# Side-chain replacements in a nanobody against a WG repeat protein

The target is a WG repeat protein from Sphingobacteriaceae, and the sequence used here may be a single domain of it. The site is a patch of strands and neighbouring loops that mixes aromatic, aliphatic and polar side chains.

Target sequence: MNENQFVFSNGYTLTFDHPVGQHLIVDDVIIIRLTIPPKEKYDQNVFAFSTSGDFLWRIPRVPLFYEGDDCPYIGLDNHKNGHITLFNWCDTAVIVDAQTGQIIDKYNSK

Starting nanobody: QVQLVESGGGLVQVGGSLRLSCVVSGSDFSDSSIGWYRQAPGKRREMVADIFSDGGIIYAGSVKGRFTISRDNAKKTSYLQMNNVKPEDTGVYYCRLIYDGSYWGQGTQVTVSS

Predicted starting complex, target first:
């Protein structure tokens, strides 16, 4: 299996420019986080798709509590009320609405 | 007013090449993502490729290695280079702009013949 590939339940596949590191399913939304190698500047590494593979949203740029050269997201977790928590390498946690990708809140995770 | 105009469709032989263009007006193209979708007869419309403002790219697995998406922000244009085309690539190709909403072009027909 190609590590850059995600296979949807209907057989449709997408290939990313980086390995798929993690995914979550929240209601009918699939949230995919790419694994970004150290020292690569690629900070918007979270994408959302419908269960059939249609693109819905990409994590927007978010001001961080600690600026760095490479601050990708390194973890996803379920949150209540159809929200998800995204953990940034540079010690910011971001809470987003899973359906829209709208930023609900952020906090210092250091 | 946002407008997307596809061009470059037509008849192409199996194994041949074709380049599609999508010119966008009335938007802040540089901050948007641009996607190409296609709809084959009797099938649902599917994403073929998407290119984001930072240069990130996603391809459908069925076209990876054969198609190349690109963008020229100065010309507000996206290109889809289709190489080594197959009969299953036949369909209407649409470009899609995603900014704060979704905007679609009118489509351009691609027909692959043997």
């Amino acid at each position: 299996m190609n590590e850059n590939q995600f296979v949807f339940s209907n057989g449709y596949t997408l290939t990313f420019d980086h390995p798929v590191g993690q995914h979550l399913i929240v209601d009918d939304v699939i949230i995919i986080r790419l694994t970004i190698p150290p020292k690569e500047k690629y900070d918007q590494n979270v994408f959302a798709f419908s269960t059939s593979g249609d693109f819905l949203w990409r994590i927007p740029r978010v001001p961080l509590f600690y600026e760095g050269d490479d601050c990708p997201y390194i973890g996803l977790d379920n949150h209540k009320n159809g929200h998800i928590t995204l953990f940034n390498w540079c010690d910011t946690a971001v809470i987003v609405d899973a359906q829209t990708g709208q930023i609900i809140d952020k906090y210092n995770s250091k | 007013q946002v407008q997307l105009v596809e061009s470059g469709g037509g008849l192409v032989q199996v194994g041949g090449s074709l380049r599609l263009s999508c010119v966008v007006s009335g938007s802040d193209f540089s901050d948007s993502s641009i996607g190409w979708y296609r709809q084959a007869p009797g099938k649902r419309r599917e994403m073929v490729a998407d290119i984001f403002s930072d240069g990130g790219i996603i391809y459908a697995g069925s076209v990876k290695g054969r198609f190349t998406i690109s963008r020229d922000n100065a010309k507000k244009t996206s290109y889809l280079q289709m190489n080594n085309v197959k009969p299953e690539d036949t369909g209407v190709y649409y470009c899609r702009l995603i900014y704060d909403g979704s905007y679609w072009g009118q489509g351009t027909q691609v027909t692959v013949s043997s």

All structures and binding effects described here were inferred by computation, and none was observed experimentally. Residues are numbered sequentially along each chain, without an antibody numbering scheme.

On the target, strands contributed Tyr12 through Thr15, Phe47, Phe49 and Arg58, while loops supplied Phe16, Asp17, Tyr42, Gln44 and Ser52 through Phe55. The nanobody met this surface mainly with CDR2 and the adjoining framework, with some help from CDR3. Each candidate was made from the best design so far, called the parent, and compared with it.

## Asp50Asn

The binder's Asp50, in CDR2, only grazed the target's Phe55. In the presence of Asp50Asn, predicted binding to the target appeared enhanced, and this candidate became the parent.

The asparagine touched Phe55 just as lightly, so no new contact explained the gain. An amide has nearly the shape of a carboxylate without its charge, and it may have been cheaper to shield from water beside an aromatic ring.

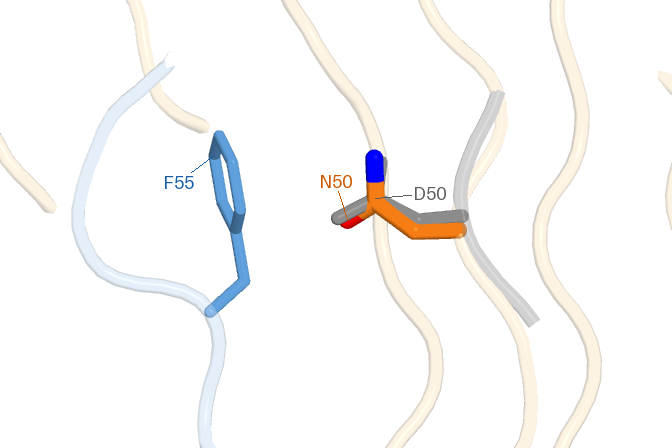
Asp50Asn beside the target's Phe55, with the old side chain in gray, the new one in orange and target residues in blue. The close-ups each come from a single predicted structure, whose polar contacts are dashed; the description keeps to bonds found in a majority of the models.

## Asp54Tyr

Asp54, in the binder's CDR2, formed a salt bridge with the target's Arg58. Against the parent, the Asp54Tyr variant lost heavily on predicted affinity and was set aside.

The complex could not be modelled with confidence, so the tyrosine's contacts were unknown. A neutral phenol cannot form a salt bridge, and its bulk may also have been hard to accommodate.

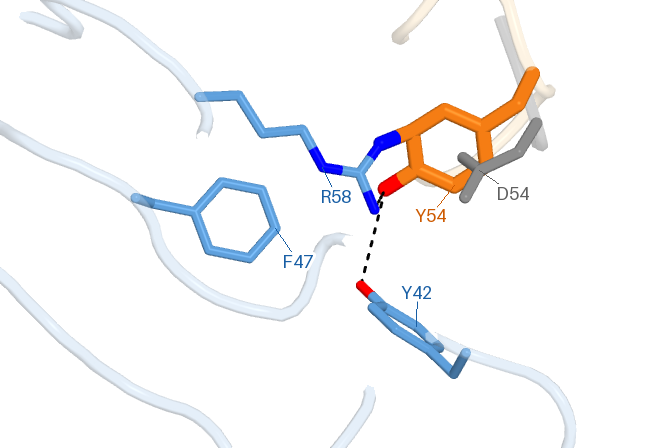
Asp54Tyr with the target's Tyr42, Phe47 and Arg58.

## Phe52Gly

The binder's Phe52, also in CDR2, lay against the target's Phe47, Phe55 and Arg58. With Phe52Gly introduced, the computed affinity for the target fell steeply, and the parent was kept.

Glycine retained only a glancing contact with Arg58, and the binder's Ile58 lost its packing against the target's Phe49. Removing the ring probably left a cavity among the target's aromatics and loosened the neighbouring fit.

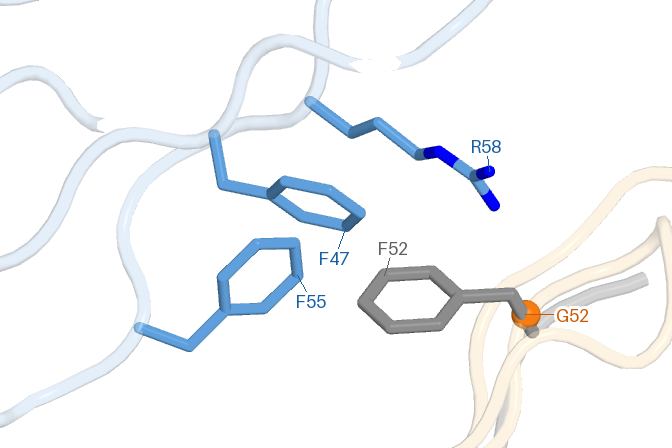
Phe52Gly with the target's Phe47, Phe55 and Arg58.

## Asp31Leu

Asp31, in the binder's CDR1, had no persistent contact with the target. In the presence of Asp31Leu, modelled binding appeared essentially unaffected, and the replacement was not carried forward.

Leucine did not engage the target either. A hydrophobic side chain helps at an interface when it has something to bury against, and this position apparently offered nothing within reach.

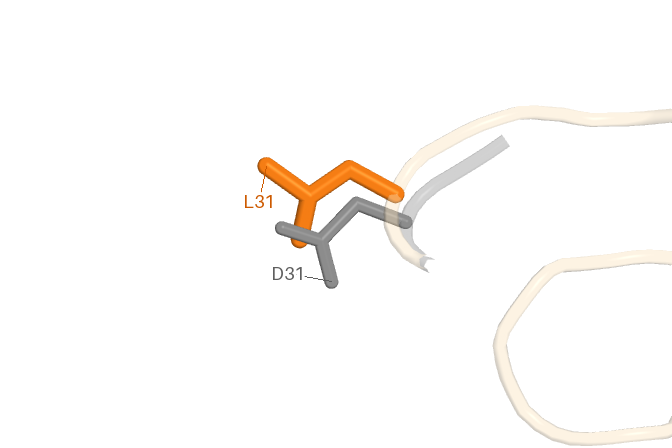
Asp31Leu, with no target residue close enough to be drawn.

## Asp54Glu

This replacement lengthened the binder's Asp54, the salt-bridge partner of the target's Arg58, by a methylene. Against the parent, the Asp54Glu variant lost on predicted affinity, so aspartate stayed.

Glutamate still formed the salt bridge, and the contacts alone did not account for the loss. The longer, more flexible chain may have paid more to hold the right geometry. Together with the larger loss for tyrosine, this suggested that both charge and reach mattered.

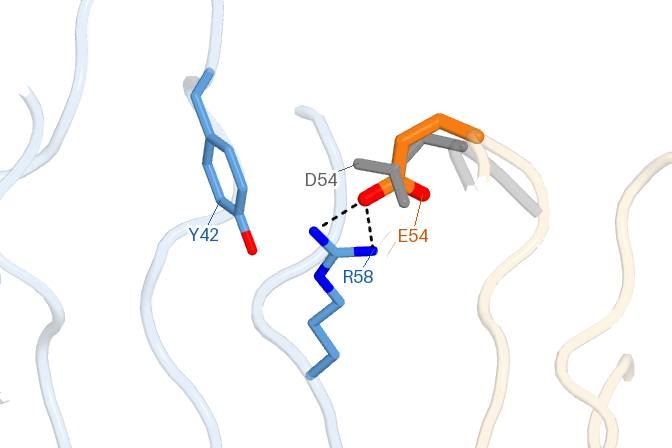
Asp54Glu with the target's Tyr42 and Arg58.

## Phe52Ile

Here a branched aliphatic side chain replaced the binder's Phe52, which packed against the target's Phe47, Phe55 and Arg58. With Phe52Ile introduced, the expected affinity dropped sharply, and the candidate was discarded.

No reliable binding arrangement emerged. Since isoleucine failed to substitute, as glycine had, hydrophobicity alone seemed insufficient. The size and flat face of a ring probably suited these neighbours, as aromatics pack well against both other rings and arginine.

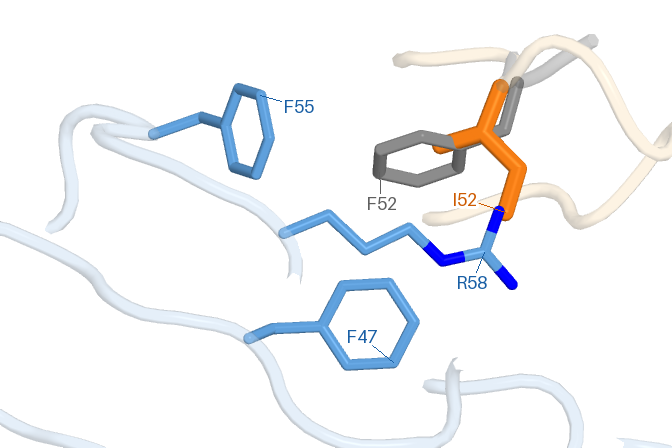
Phe52Ile laid onto the parent's pose, with the target's Phe47, Phe55 and Arg58.

## Ile57Lys

In the parent, the binder's CDR2 residue Ile57 brushed the target's Thr15, Phe16 and Asp17. In the presence of Ile57Lys, predicted binding appeared stronger, and this candidate became the new parent.

Lysine kept the same faint contacts, while the binder's framework Met47 gained packing against the target's Phe49. A positive charge may have suited this acidic target, or the interface may have settled slightly differently. No salt bridge to the target's Asp17 appeared, however, and the cause remained uncertain.

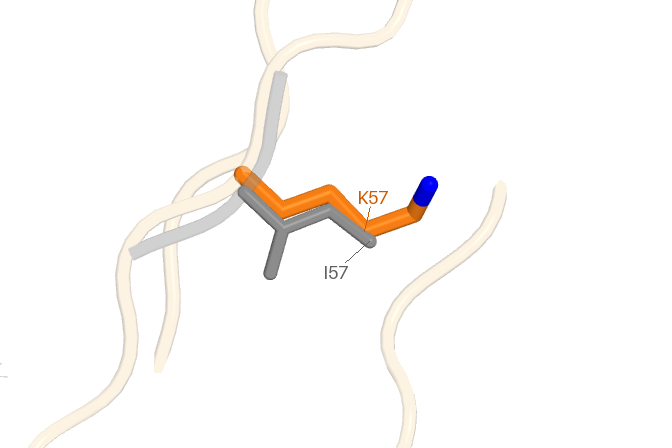
Ile57Lys, with no target residue near enough to be shown.

## Gly56Ala/Ile98Val

The binder's Gly56, in CDR2, lightly touched the target's Asp17, and its Ile98, in CDR3, rested on the target's Phe55. Against the parent, the Gly56Ala/Ile98Val variant won on computed affinity, and both replacements were carried forward.

Alanine made light contact with the target's Asp17, Tyr42 and Arg58, and valine preserved the packing on Phe55. The added methyl may have steadied CDR2, or the smaller valine may have fitted more comfortably. Because the replacements arrived together, neither could be given the credit.

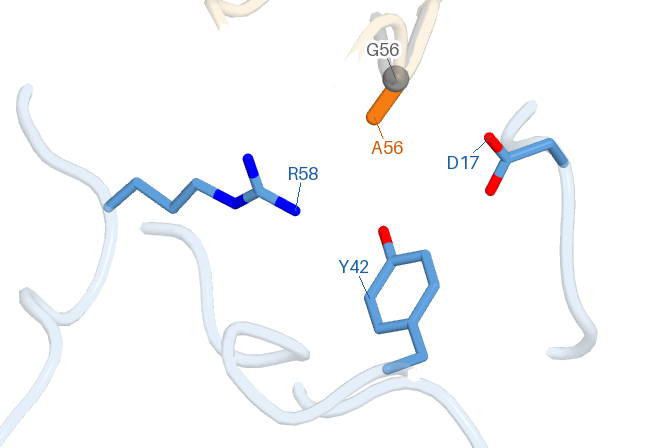
Gly56Ala with the target's Asp17, Tyr42 and Arg58.

## Phe52Lys/Tyr59Met

In the binder's CDR2, Phe52 sat against the target's Phe47, Phe55 and Arg58, while Tyr59 made a main-chain hydrogen bond with the backbone of the target's Thr15. With Phe52Lys/Tyr59Met introduced, the predicted affinity fell a long way, and the parent stood.

The model could not place this candidate convincingly. Lysine was the likelier culprit, given the earlier results at position 52 and the positive charge it would bring near the target's Arg58. The methionine's share could not be separated out.

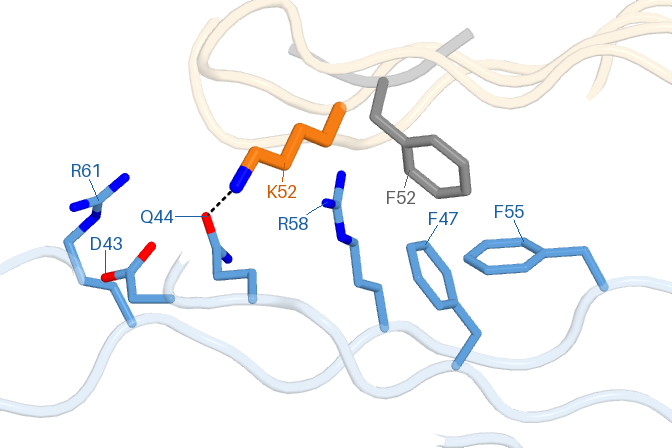
Phe52Lys with target residues including Phe47, Phe55, Arg58 and Arg61.

## Arg96Lys

Arg96, in the binder's CDR3, donated a hydrogen bond to the backbone of the target's Phe55. In the presence of Arg96Lys, computed binding appeared about the same, and arginine was retained.

Lysine made the same hydrogen bond. Either long, basic side chain could apparently deliver a donor to that spot, with no special need for a guanidinium group.

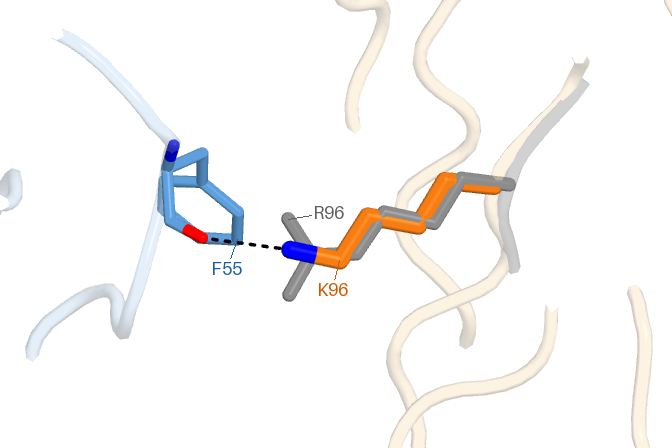
Arg96Lys with the target's Phe55.

## Asn50Thr/Ile58Asn

Within CDR2, the binder's Asn50 skimmed the target's Phe55, and its Ile58 nestled among the target's Leu14, Phe16, Phe47 and Phe49. Against the parent, the Asn50Thr/Ile58Asn variant lost by a wide margin on predicted affinity and was dropped.

Threonine made no lasting contact, and the new asparagine packed only against Leu14 and Phe16. The binder's framework suffered too: Glu46 left the target's Tyr12, and Tyr37 lost both its packing on the target's Asp54 and its hydrogen bond to the Phe55 backbone. Burying an amide in a hydrophobic patch was a plausible cause, although the threonine may have contributed.

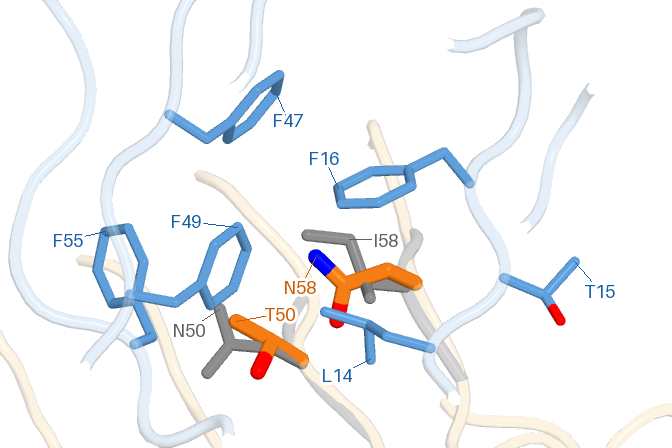
Asn50Thr/Ile58Asn with the target's Leu14, Thr15, Phe16, Phe47, Phe49 and Phe55.

## Ala56Ser

The binder's Ala56 lay at the fringe of the target's Asp17, Tyr42 and Arg58. With Ala56Ser introduced, the modelled affinity held roughly steady, so alanine remained.

Serine hydrogen-bonded to Tyr42 and Arg58 and packed against Tyr42. These bonds probably only replaced ones that the same groups had made with water, which would explain why a richer set of contacts brought no clear gain.

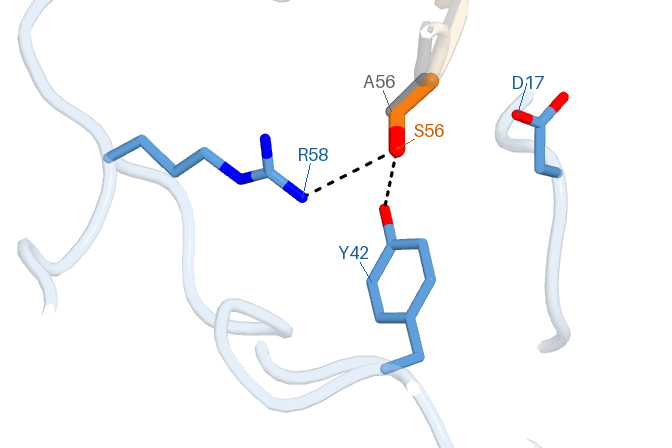
Ala56Ser with the target's Asp17, Tyr42 and Arg58.

## Ser33Ala

Ser33, in the binder's CDR1, made marginal contact with the target's Phe55. In the presence of Ser33Ala, predicted binding appeared little changed, and the parent was kept.

Alanine touched Phe55 just as slightly, suggesting that the serine hydroxyl had contributed little.

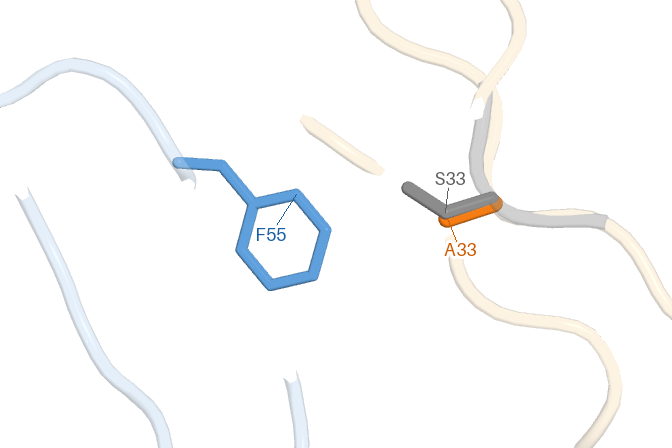
Ser33Ala with the target's Phe55.

## Ile58Val

This replacement trimmed a carbon from the binder's Ile58, which contacted the target's Leu14, Phe16, Phe47 and Phe49. Against the parent, the Ile58Val variant roughly tied on computed affinity and was not adopted.

Valine packed against Leu14 and Phe16 but no longer reached Phe47 or Phe49. Asparagine had given up the same contacts, so their loss alone was unlikely to explain the large drop with Asn50Thr/Ile58Asn. Polarity at position 58, the change at position 50, or both, seemed more likely.

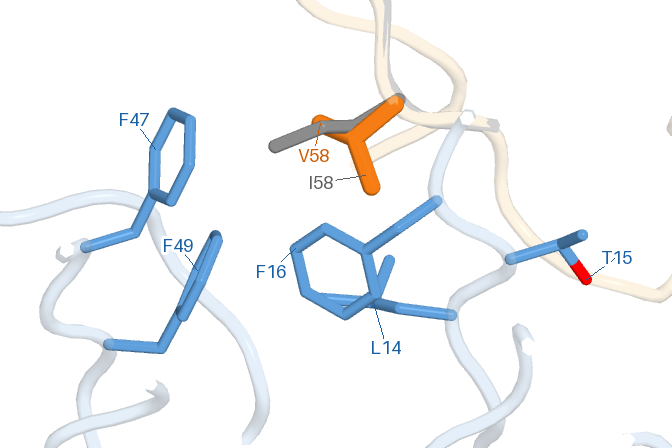
Ile58Val with the target's Leu14, Thr15, Phe16, Phe47 and Phe49.

## Ser33Asp/Tyr59Gly

The binder's Ser33 grazed the target's Phe55, and its Tyr59 paired backbone to backbone with the target's Thr15. With Ser33Asp/Tyr59Gly introduced, the expected affinity fell, and neither replacement was kept.

Aspartate packed against Phe55 and glycine preserved the backbone bond, but the binder's Ile58 lost contact with the target's Leu14 and Phe47. Glycine may have loosened the segment that held Ile58, or a carboxylate may have been unwelcome against the Phe55 ring. This candidate could not distinguish the two.

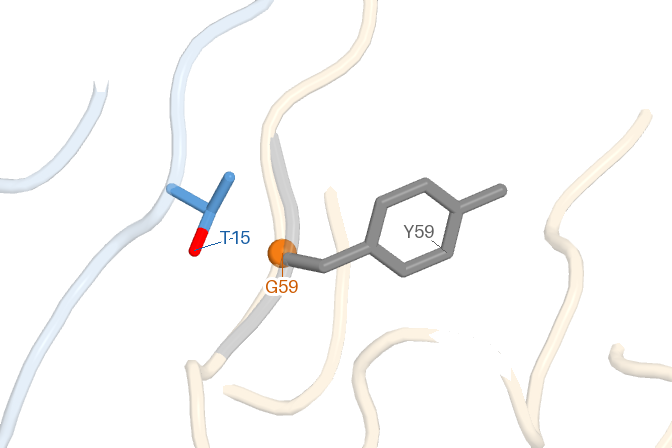
Tyr59Gly with the target's Thr15.

## Tyr59Phe

This replacement removed the hydroxyl from the binder's Tyr59, whose main chain bonded to that of the target's Thr15. In the presence of Tyr59Phe, modelled binding appeared essentially unaffected, and tyrosine stayed.

Phenylalanine kept the backbone hydrogen bond. The hydroxyl therefore seemed dispensable, although the result did not show whether the ring itself was needed.

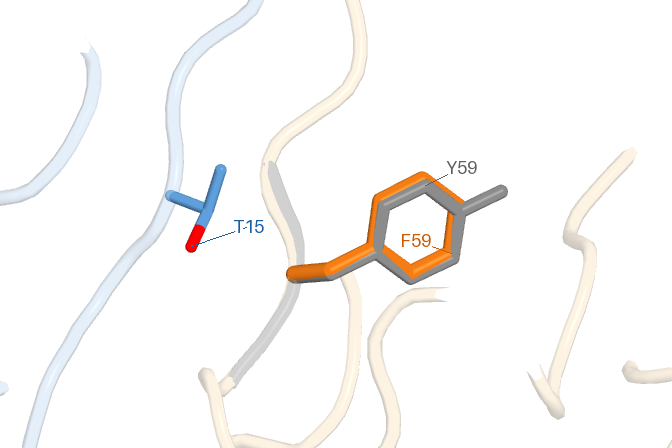
Tyr59Phe with the target's Thr15.

## The resulting design and what the target wants

The best design carried Asp50Asn/Gly56Ala/Ile57Lys/Ile98Val. Its predicted binding was far better than that of the starting nanobody, and its interface was modelled with confidence.

Final nanobody: QVQLVESGGGLVQVGGSLRLSCVVSGSDFSDSSIGWYRQAPGKRREMVANIFSDGAKIYAGSVKGRFTISRDNAKKTSYLQMNNVKPEDTGVYYCRLVYDGSYWGQGTQVTVSS

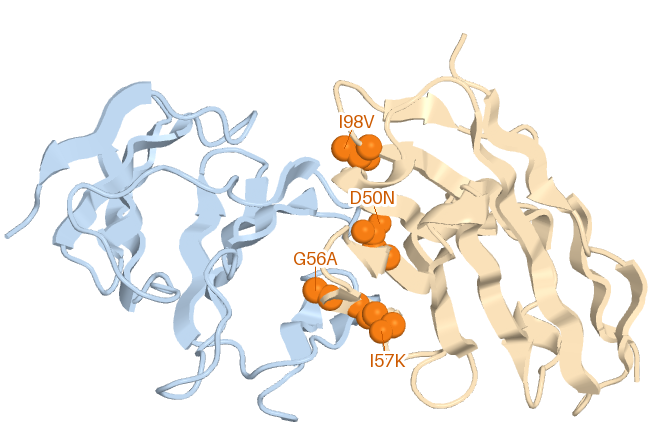
The whole final complex, with the target in pale blue, the binder in pale orange and the side chains that differ from the start as orange spheres.

The predictions favored a binder built around CDR2. They called for phenylalanine at position 52 against the target's Phe47, Phe55 and Arg58, and aspartate at 54 to pair with that arginine. At 58 they supported isoleucine or valine against the target's Leu14 and Phe16.

Around this core, the binder's Met47, Tyr59 and Gly61 hydrogen-bonded along the target strand from Tyr12 to Thr15, with Glu46, Ala60 and Lys64 packing alongside. The target's Phe55 was met by the binder's Tyr37, by arginine or lysine at 96, and by an aliphatic residue at 98. At the binder's margins, the predictions preferred asparagine to aspartate at 50 and lysine to isoleucine at 57, and accepted alanine or serine at 56.

They argued against giving up the ring at binder position 52, and against lengthening the acid at 54 or exchanging it for a bulky neutral residue. A polar residue at 58, glycine at 59 and aspartate at 33 were also suspect, though each was tested only alongside another replacement. The computed gains came from replacements that left the central ring, salt bridge and backbone pairing intact.